Target, an antitoxin VbhA domain-containing protein from Actinomycetes: MAVSGDPEWAECYPDLFAELTIEQKWSVHNTIASNEMAGWEPTRGNVADLIALTRGAITLEEFVRRGREGLAAKQTSCDDHGCGVHL

Starting binder, a 119-residue nanobody (VHH): ELQLVESGGGLVQAGGSLTVSCAASGFTVSNAAMGWSRQAPGKERELVAAILNDGIKNYADTVKGRFTISRDNAKNTLYLQMNSLKPEDTAMYYCAKFDSGFSLEFAYWGQGTQVTVSG

In silico complex, binder last:
Amino acid sequence: MAVSGDPEWAECYPDLFAELTIEQKWSVHNTIASNEMAGWEPTRGNVADLIALTRGAITLEEFVRRGREGLAAKQTSCDDHGCGVHL
Amino acid sequence: ELQLVESGGGLVQAGGSLTVSCAASGFTVSNAAMGWSRQAPGKERELVAAILNDGIKNYADTVKGRFTISRDNAKNTLYLQMNSLKPEDTAMYYCAKFDSGFSLEFAYWGQGTQVTVSG
Repeated sequence: MAVSGDPEWAECYPDLFAELTIEQKWSVHNTIASNEMAGWEPTRGNVADLIALTRGAITLEEFVRRGREGLAAKQTSCDDHGCGVHL
Repeated sequence: ELQLVESGGGLVQAGGSLTVSCAASGFTVSNAAMGWSRQAPGKERELVAAILNDGIKNYADTVKGRFTISRDNAKNTLYLQMNSLKPEDTAMYYCAKFDSGFSLEFAYWGQGTQVTVSG
């Protein structure tokens, strides 16, 4: 297991990233980081959905639908990792 | 100012191939989540392909295996390669730049390029 190879977002949500290859972990991390710079404040659910999309576990249509539903259902939540914005 | 200009549409026989292009200005395609939507007459707009900020690609089930999204960072251009075209692929094809939260509601999109598949 690579000690210094994992990106920060994988360390924030190790359970969500556990099944990804190192290449997939960096792809998800870089996608999150790019959109954070543009003002995105992802929830844990948003991160989980992006990972599911990356793994091919959900379709593009489902990803967009979940994002829309997540916005409508957005609530303050506690995450045990403490990463990202919890409103 | 953001601009997206689509081109490369046309008339194609069923089973044929076509590539449409989207020249972007006002931002760098390599750092953006972008996609292609299409709208057939009398139908709602359908998102058919997306490429995320780091290059992850995803497709609607209706085009999976036939369409390929790509970008050329040097030309600041997004592409959609369409193979095995069917009459039901006939539509106006629009390039889109997603909002930072992957929302299509606030996406920027171009004027579109018409693809017509006969047969």

The site is mostly helical. It includes polar target residues such as S27, N30, T31 and N35, a loop carrying W40, and hydrophobic residues such as L50, L53, L60 and F63. Numbering is sequential along each chain, without an antibody scheme, and all changes are in the binder. The structures and binding outcomes reported here are computed, and none has been measured.

Trial 1 applies N53→E + S100→Y, in CDR2 and CDR3, to the starting design, which has no reliable placement on the target and so no assignable contacts. The variant ranks lower. Its placement is also uncertain, leaving the drop unexplained.

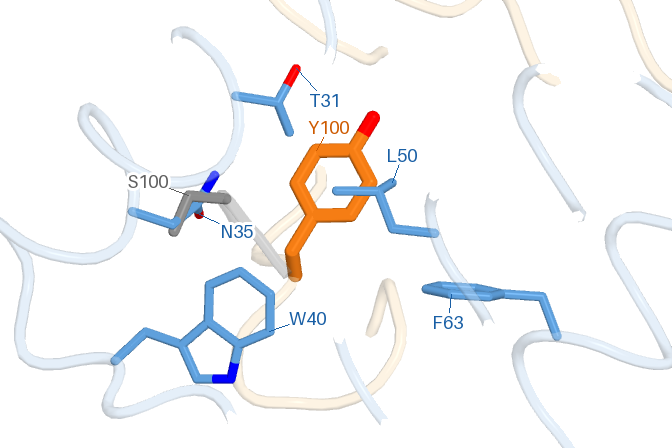
S100→Y near target T31, N35 and W40, with the old binder laid onto the new pose, the old side chain gray, the new one orange and target residues blue. Throughout, dashed lines are the polar contacts of just the one model drawn; only those that persist from model to model count as bonds in the text.

Trial 2 makes F102→Y, adding a hydroxyl to a CDR3 ring whose partners are unknown. It ranks below the starting design, and no dependable pose emerges to show why.

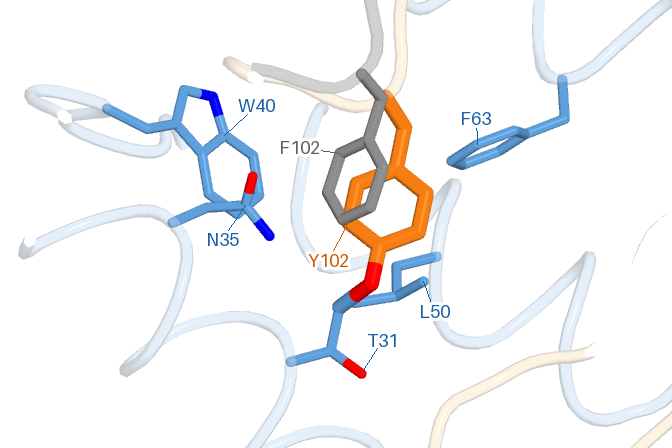
F102→Y with target T31, N35, W40, L50 and F63.

Trial 3 combines N58→G + G101→V at CDR2 and CDR3 positions without defined contacts. The rank is about the same, and the starting design remains the running best. This variant can be placed, however: G58 grazes target L60, while V101 rests against target T31 and N35 and hydrogen-bonds to the latter through its backbone.

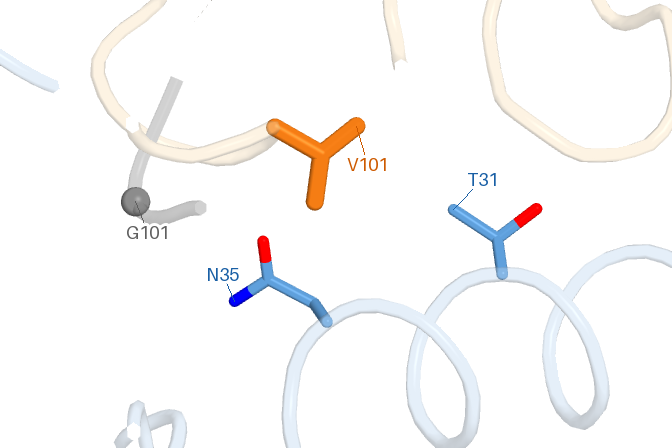
G101→V beside target T31 and N35, with the old binder laid onto the new pose.

Trial 4 tests N53→Y, exchanging a small amide with no assigned partners for an aromatic ring. The design ranks lower, with a pose too uncertain to suggest a cause.

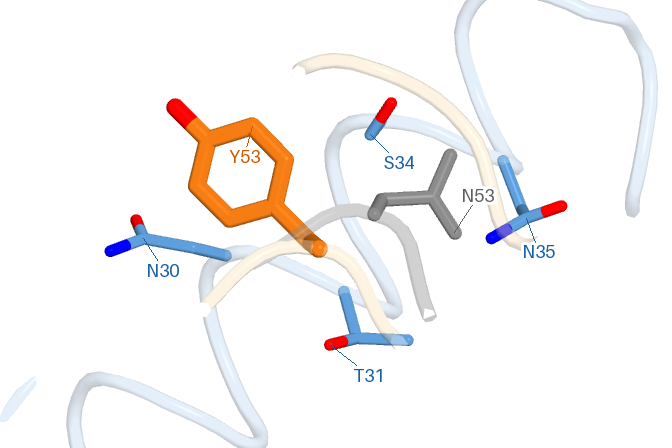
N53→Y with target N30, T31, S34 and N35.

Trial 5 introduces D54→T + S100→Y, removing a charge from CDR2 and enlarging a CDR3 side chain, neither with known contacts. The pair ranks lower. No reliable interface appears, and the two effects cannot be separated.

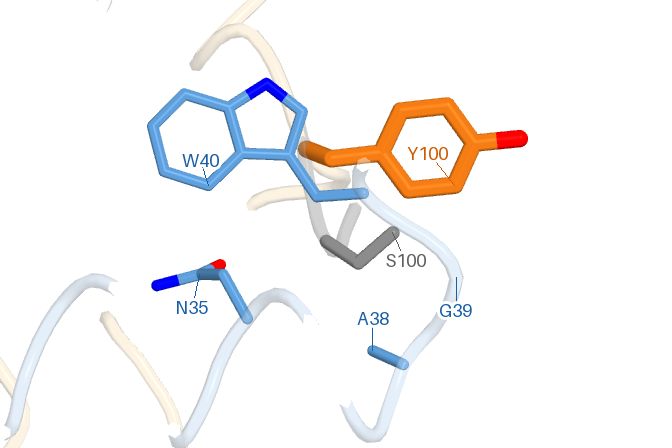
S100→Y near target N35, A38, G39 and W40.

Trial 6 pairs N58→G + S100→Y, again with no contacts to compare against. This design ranks higher and becomes the running best, carrying both changes forward. Y100 lies against target N35, A38, G39 and W40, and G58 brushes target L53 and L60. A broad ring plausibly covers the target loop better than serine, while glycine may make room near the leucines. Each change has appeared with other partners without a gain, so the benefit may depend on the combination.

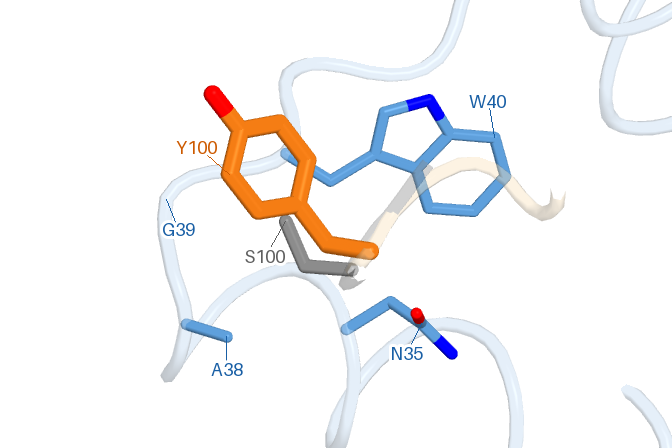
S100→Y with target N35, A38, G39 and W40.

Trial 7 makes D54→L + L104→Q. Binder D54 touches and hydrogen-bonds to target S27 and N30, and L104 contacts target V64. The variant ranks lower and cannot be placed reliably. Leucine's side chain cannot form those hydrogen bonds, and glutamine is a more polar neighbour for valine, so either change could be responsible.

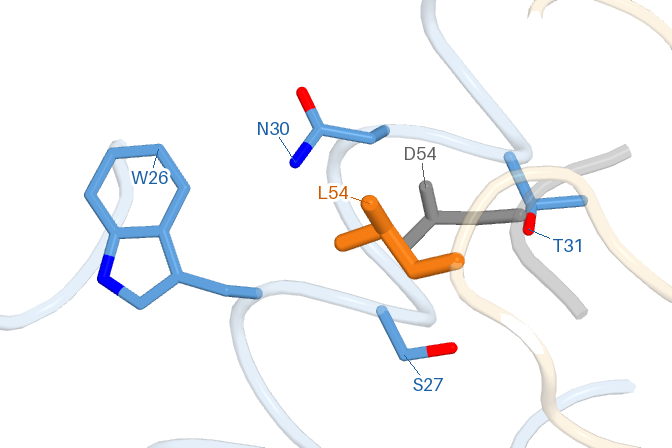
D54→L with target W26, S27, N30 and T31.

Trial 8 combines D54→T + Y100→L + F102→H. Beforehand, D54 bonds to target S27 and N30, Y100 covers the region around target W40, and F102 meets target T31, N35 and F63. A lower rank follows, with no dependable pose. Losing ring surface at 100 or adding polarity at 102 may hurt, but no change is isolated.

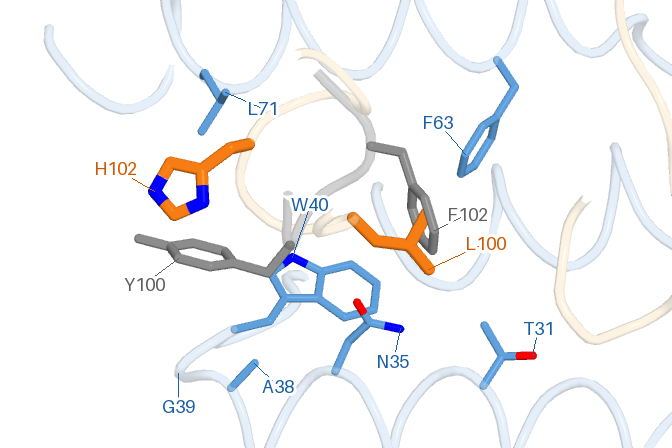
Y100→L + F102→H with target T31, N35, A38, W40 and F63.

Trial 9 tests F102→P alone, replacing the ring that touches target T31, N35 and F63. It ranks lower, and the placement becomes uncertain. Proline probably cannot fill the space phenylalanine occupies, and it may also distort CDR3.

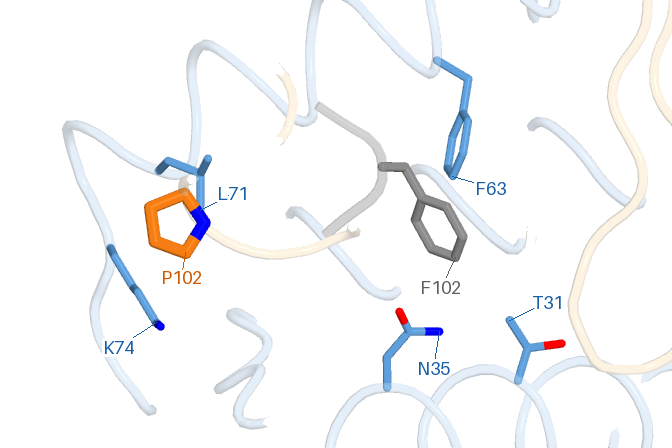
F102→P near target T31, N35 and F63, with the variant laid onto the earlier design's pose.

Trial 10 applies D54→S + Y100→S, shortening the side chains that face target S27 and N30 and the target W40 loop, respectively. The design ranks below the running best and lacks a settled pose. Serine may have too little reach at one or both positions.

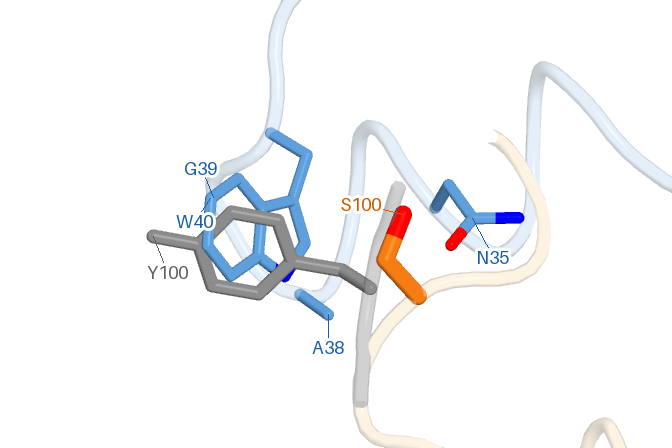
Y100→S with target N35, A38, G39 and W40.

Trial 11 makes G101→V, where glycine offers only a backbone hydrogen bond to target N35. The variant ranks higher and becomes the running best. Valine keeps that bond and adds packing against target T31 and N35, probably filling space that glycine leaves empty. Elsewhere, binder Y59 gains a backbone-to-backbone hydrogen bond with target L60, F102 trades target N35 for N46 and L50, and Y100 loses target A38 and G39. Valine brought no net gain in trial 3, which lacked Y100, suggesting that the neighbours work together.

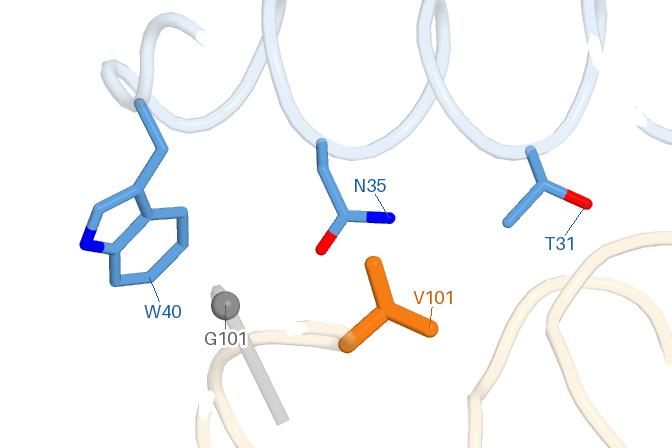
G101→V with target T31, N35 and W40.

Trial 12 introduces I56→T + V101→P. Binder I56 nestles among target S27, V28, L50, L53 and T54, while V101 touches target T31 and bonds to N35. This pair ranks far lower, leaving no trustworthy pose. Threonine would bring a hydroxyl into a largely hydrophobic patch, and proline lacks a backbone NH to donate; either could account for the fall.

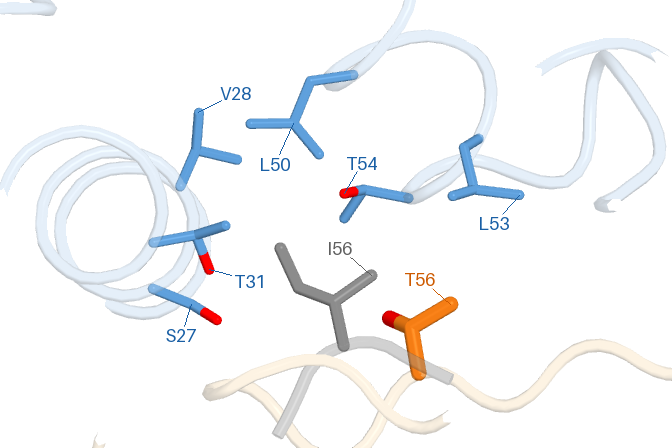
I56→T with target S27, V28, L50, L53 and T54.

Trial 13 combines N31→T + N53→S + Y100→S. Binder N31, in CDR1, has no lasting contact; N53 touches target T31 and S34 and hydrogen-bonds to N35; Y100 meets target N35 and W40. The result ranks lower and cannot be placed with confidence. The shorter side chains at 53 and 100 are the likelier causes, since those positions face the target.

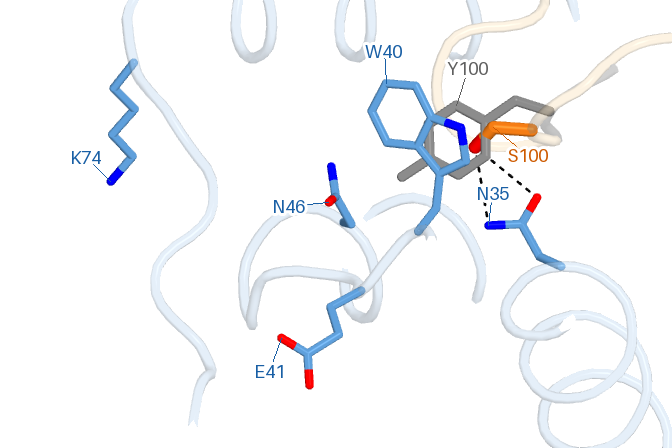
Y100→S with target N35, W40, E41 and N46.

Trial 14 makes D54→Y + G55→D + S103→N. D54 hydrogen-bonds to target S27 and N30, whereas G55 and S103 have no consistent partners. The design ranks far higher, and all three changes enter the running best. Y54 lies against target S27 and N30 without the former bonds, N103 reaches target W40, and D55 makes no steady contact. Binder Y100 leaves target N35 to touch A38 and hydrogen-bond to its backbone, while F102 regains target N35 and loses F63. Broader packing at 54 and a closer fit around the target loop are plausible reasons, though no single change can be credited.

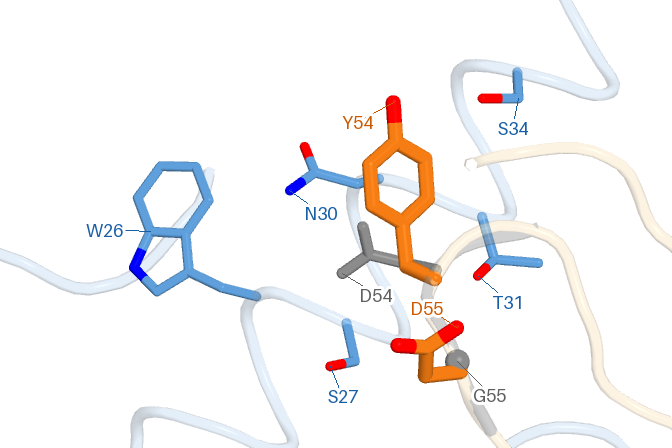
D54→Y + G55→D with target W26, S27, N30, T31 and S34.

Trial 15 applies Y54→D + K57→T + Y100→S. Y54 rests on target S27 and N30, K57 skims target L53, and Y100 engages target A38 and W40. The variant ranks far lower, although it retains a pose. D54 recovers its hydrogen bonds, T57 still skims target L53, and S100 touches target W40 and bonds to N35 instead of A38. Binder N53 shifts its hydrogen bond from target N35 to S34, and N103 moves from target W40 to L71. The new polar bonds apparently do not make up for losing one or both rings.

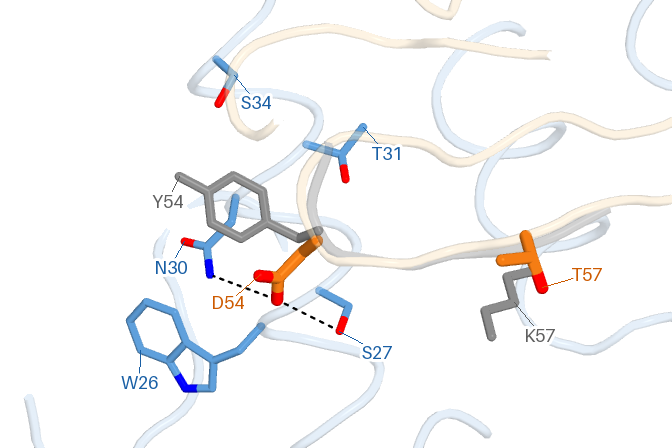
Y54→D + K57→T with target W26, S27, N30, T31 and S34.

Trial 16 isolates K57→T, at a lysine in marginal contact with target L53. The rank is essentially unchanged, so the running best stays. Threonine makes the same faint contact, which suggests that the fall in trial 15 comes from position 54, position 100 or both.

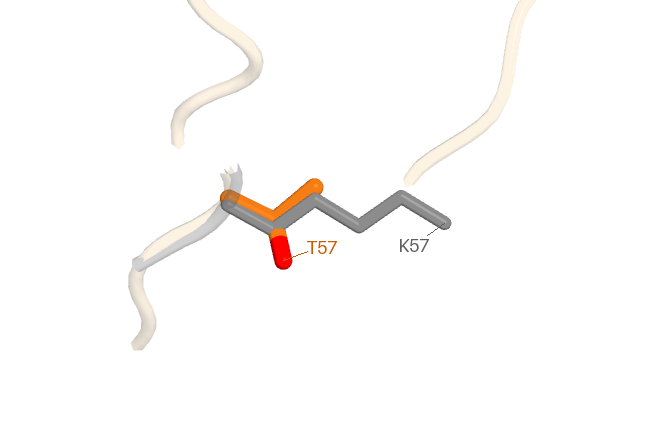
K57→T, with no target residue close enough to be drawn.

Trial 17 tests N31→T + K57→T, where N31 has no stable partner and K57 grazes target L53. It ranks about level with the running best, and neither change is kept. Both threonines are as peripheral as the residues they replace, which probably explains the tolerance.

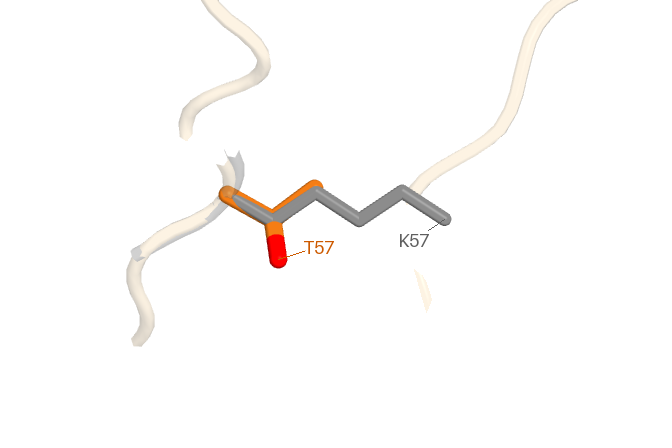
K57→T, shown without target residues because none lies near enough.

The best design overall comes from trial 14 and carries D54→Y + G55→D + N58→G + S100→Y + G101→V + S103→N. It ranks far higher than the start, with a moderately confident predicted interface.

Final sequence: ELQLVESGGGLVQAGGSLTVSCAASGFTVSNAAMGWSRQAPGKERELVAAILNYDIKGYADTVKGRFTISRDNAKNTLYLQMNSLKPEDTAMYYCAKFDYVFNLEFAYWGQGTQVTVSG

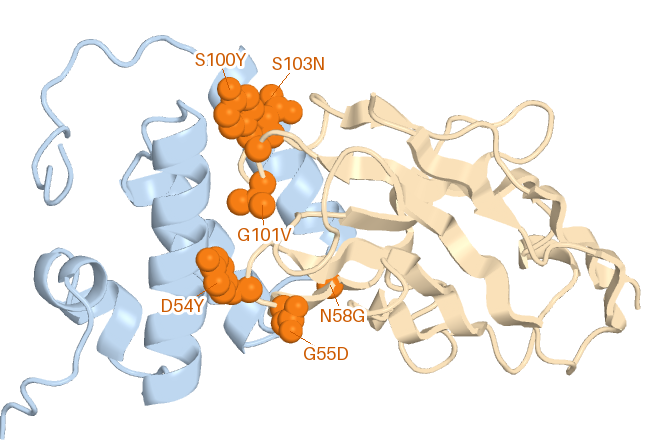
The whole final complex, with the target pale blue, the binder pale orange and side chains that differ from the start as orange spheres.

The predictions favor a binder whose CDR3 brings aromatic and hydrophobic side chains to the region around target N35 and W40. Tyrosine at 100 offers both a ring for packing and a hydrogen bond to the target A38 backbone. Valine at 101, the only change shown to help in isolation, fits against target T31 and N35. Phenylalanine at 102 sits among target I32, N35, W40, P42, N46 and L50, and binder N103 adds contact with the same tryptophan.

In CDR2, the favored pattern is an amide at 53 bonding to target N35, tyrosine at 54 over target S27 and N30, hydrophobic isoleucine at 56, and glycine at 58 beside the backbone bond from Y59 to target L60. Binder L104, E105 and F106 extend the modelled interface to target F63, R68 (a salt bridge) and L71, respectively. Binder L47 and A50 meet target L60, and D61 meets target T59; of these outlying positions, only 104 is tested.

The predictions tolerate threonine at binder 31 and 57 but disfavor proline at 102 and, in the starting design, tyrosine at 53 or 102. On the weaker evidence of combined changes, they also argue against removing the rings at 54 and 100, placing proline at 101, and making 56 or 104 polar.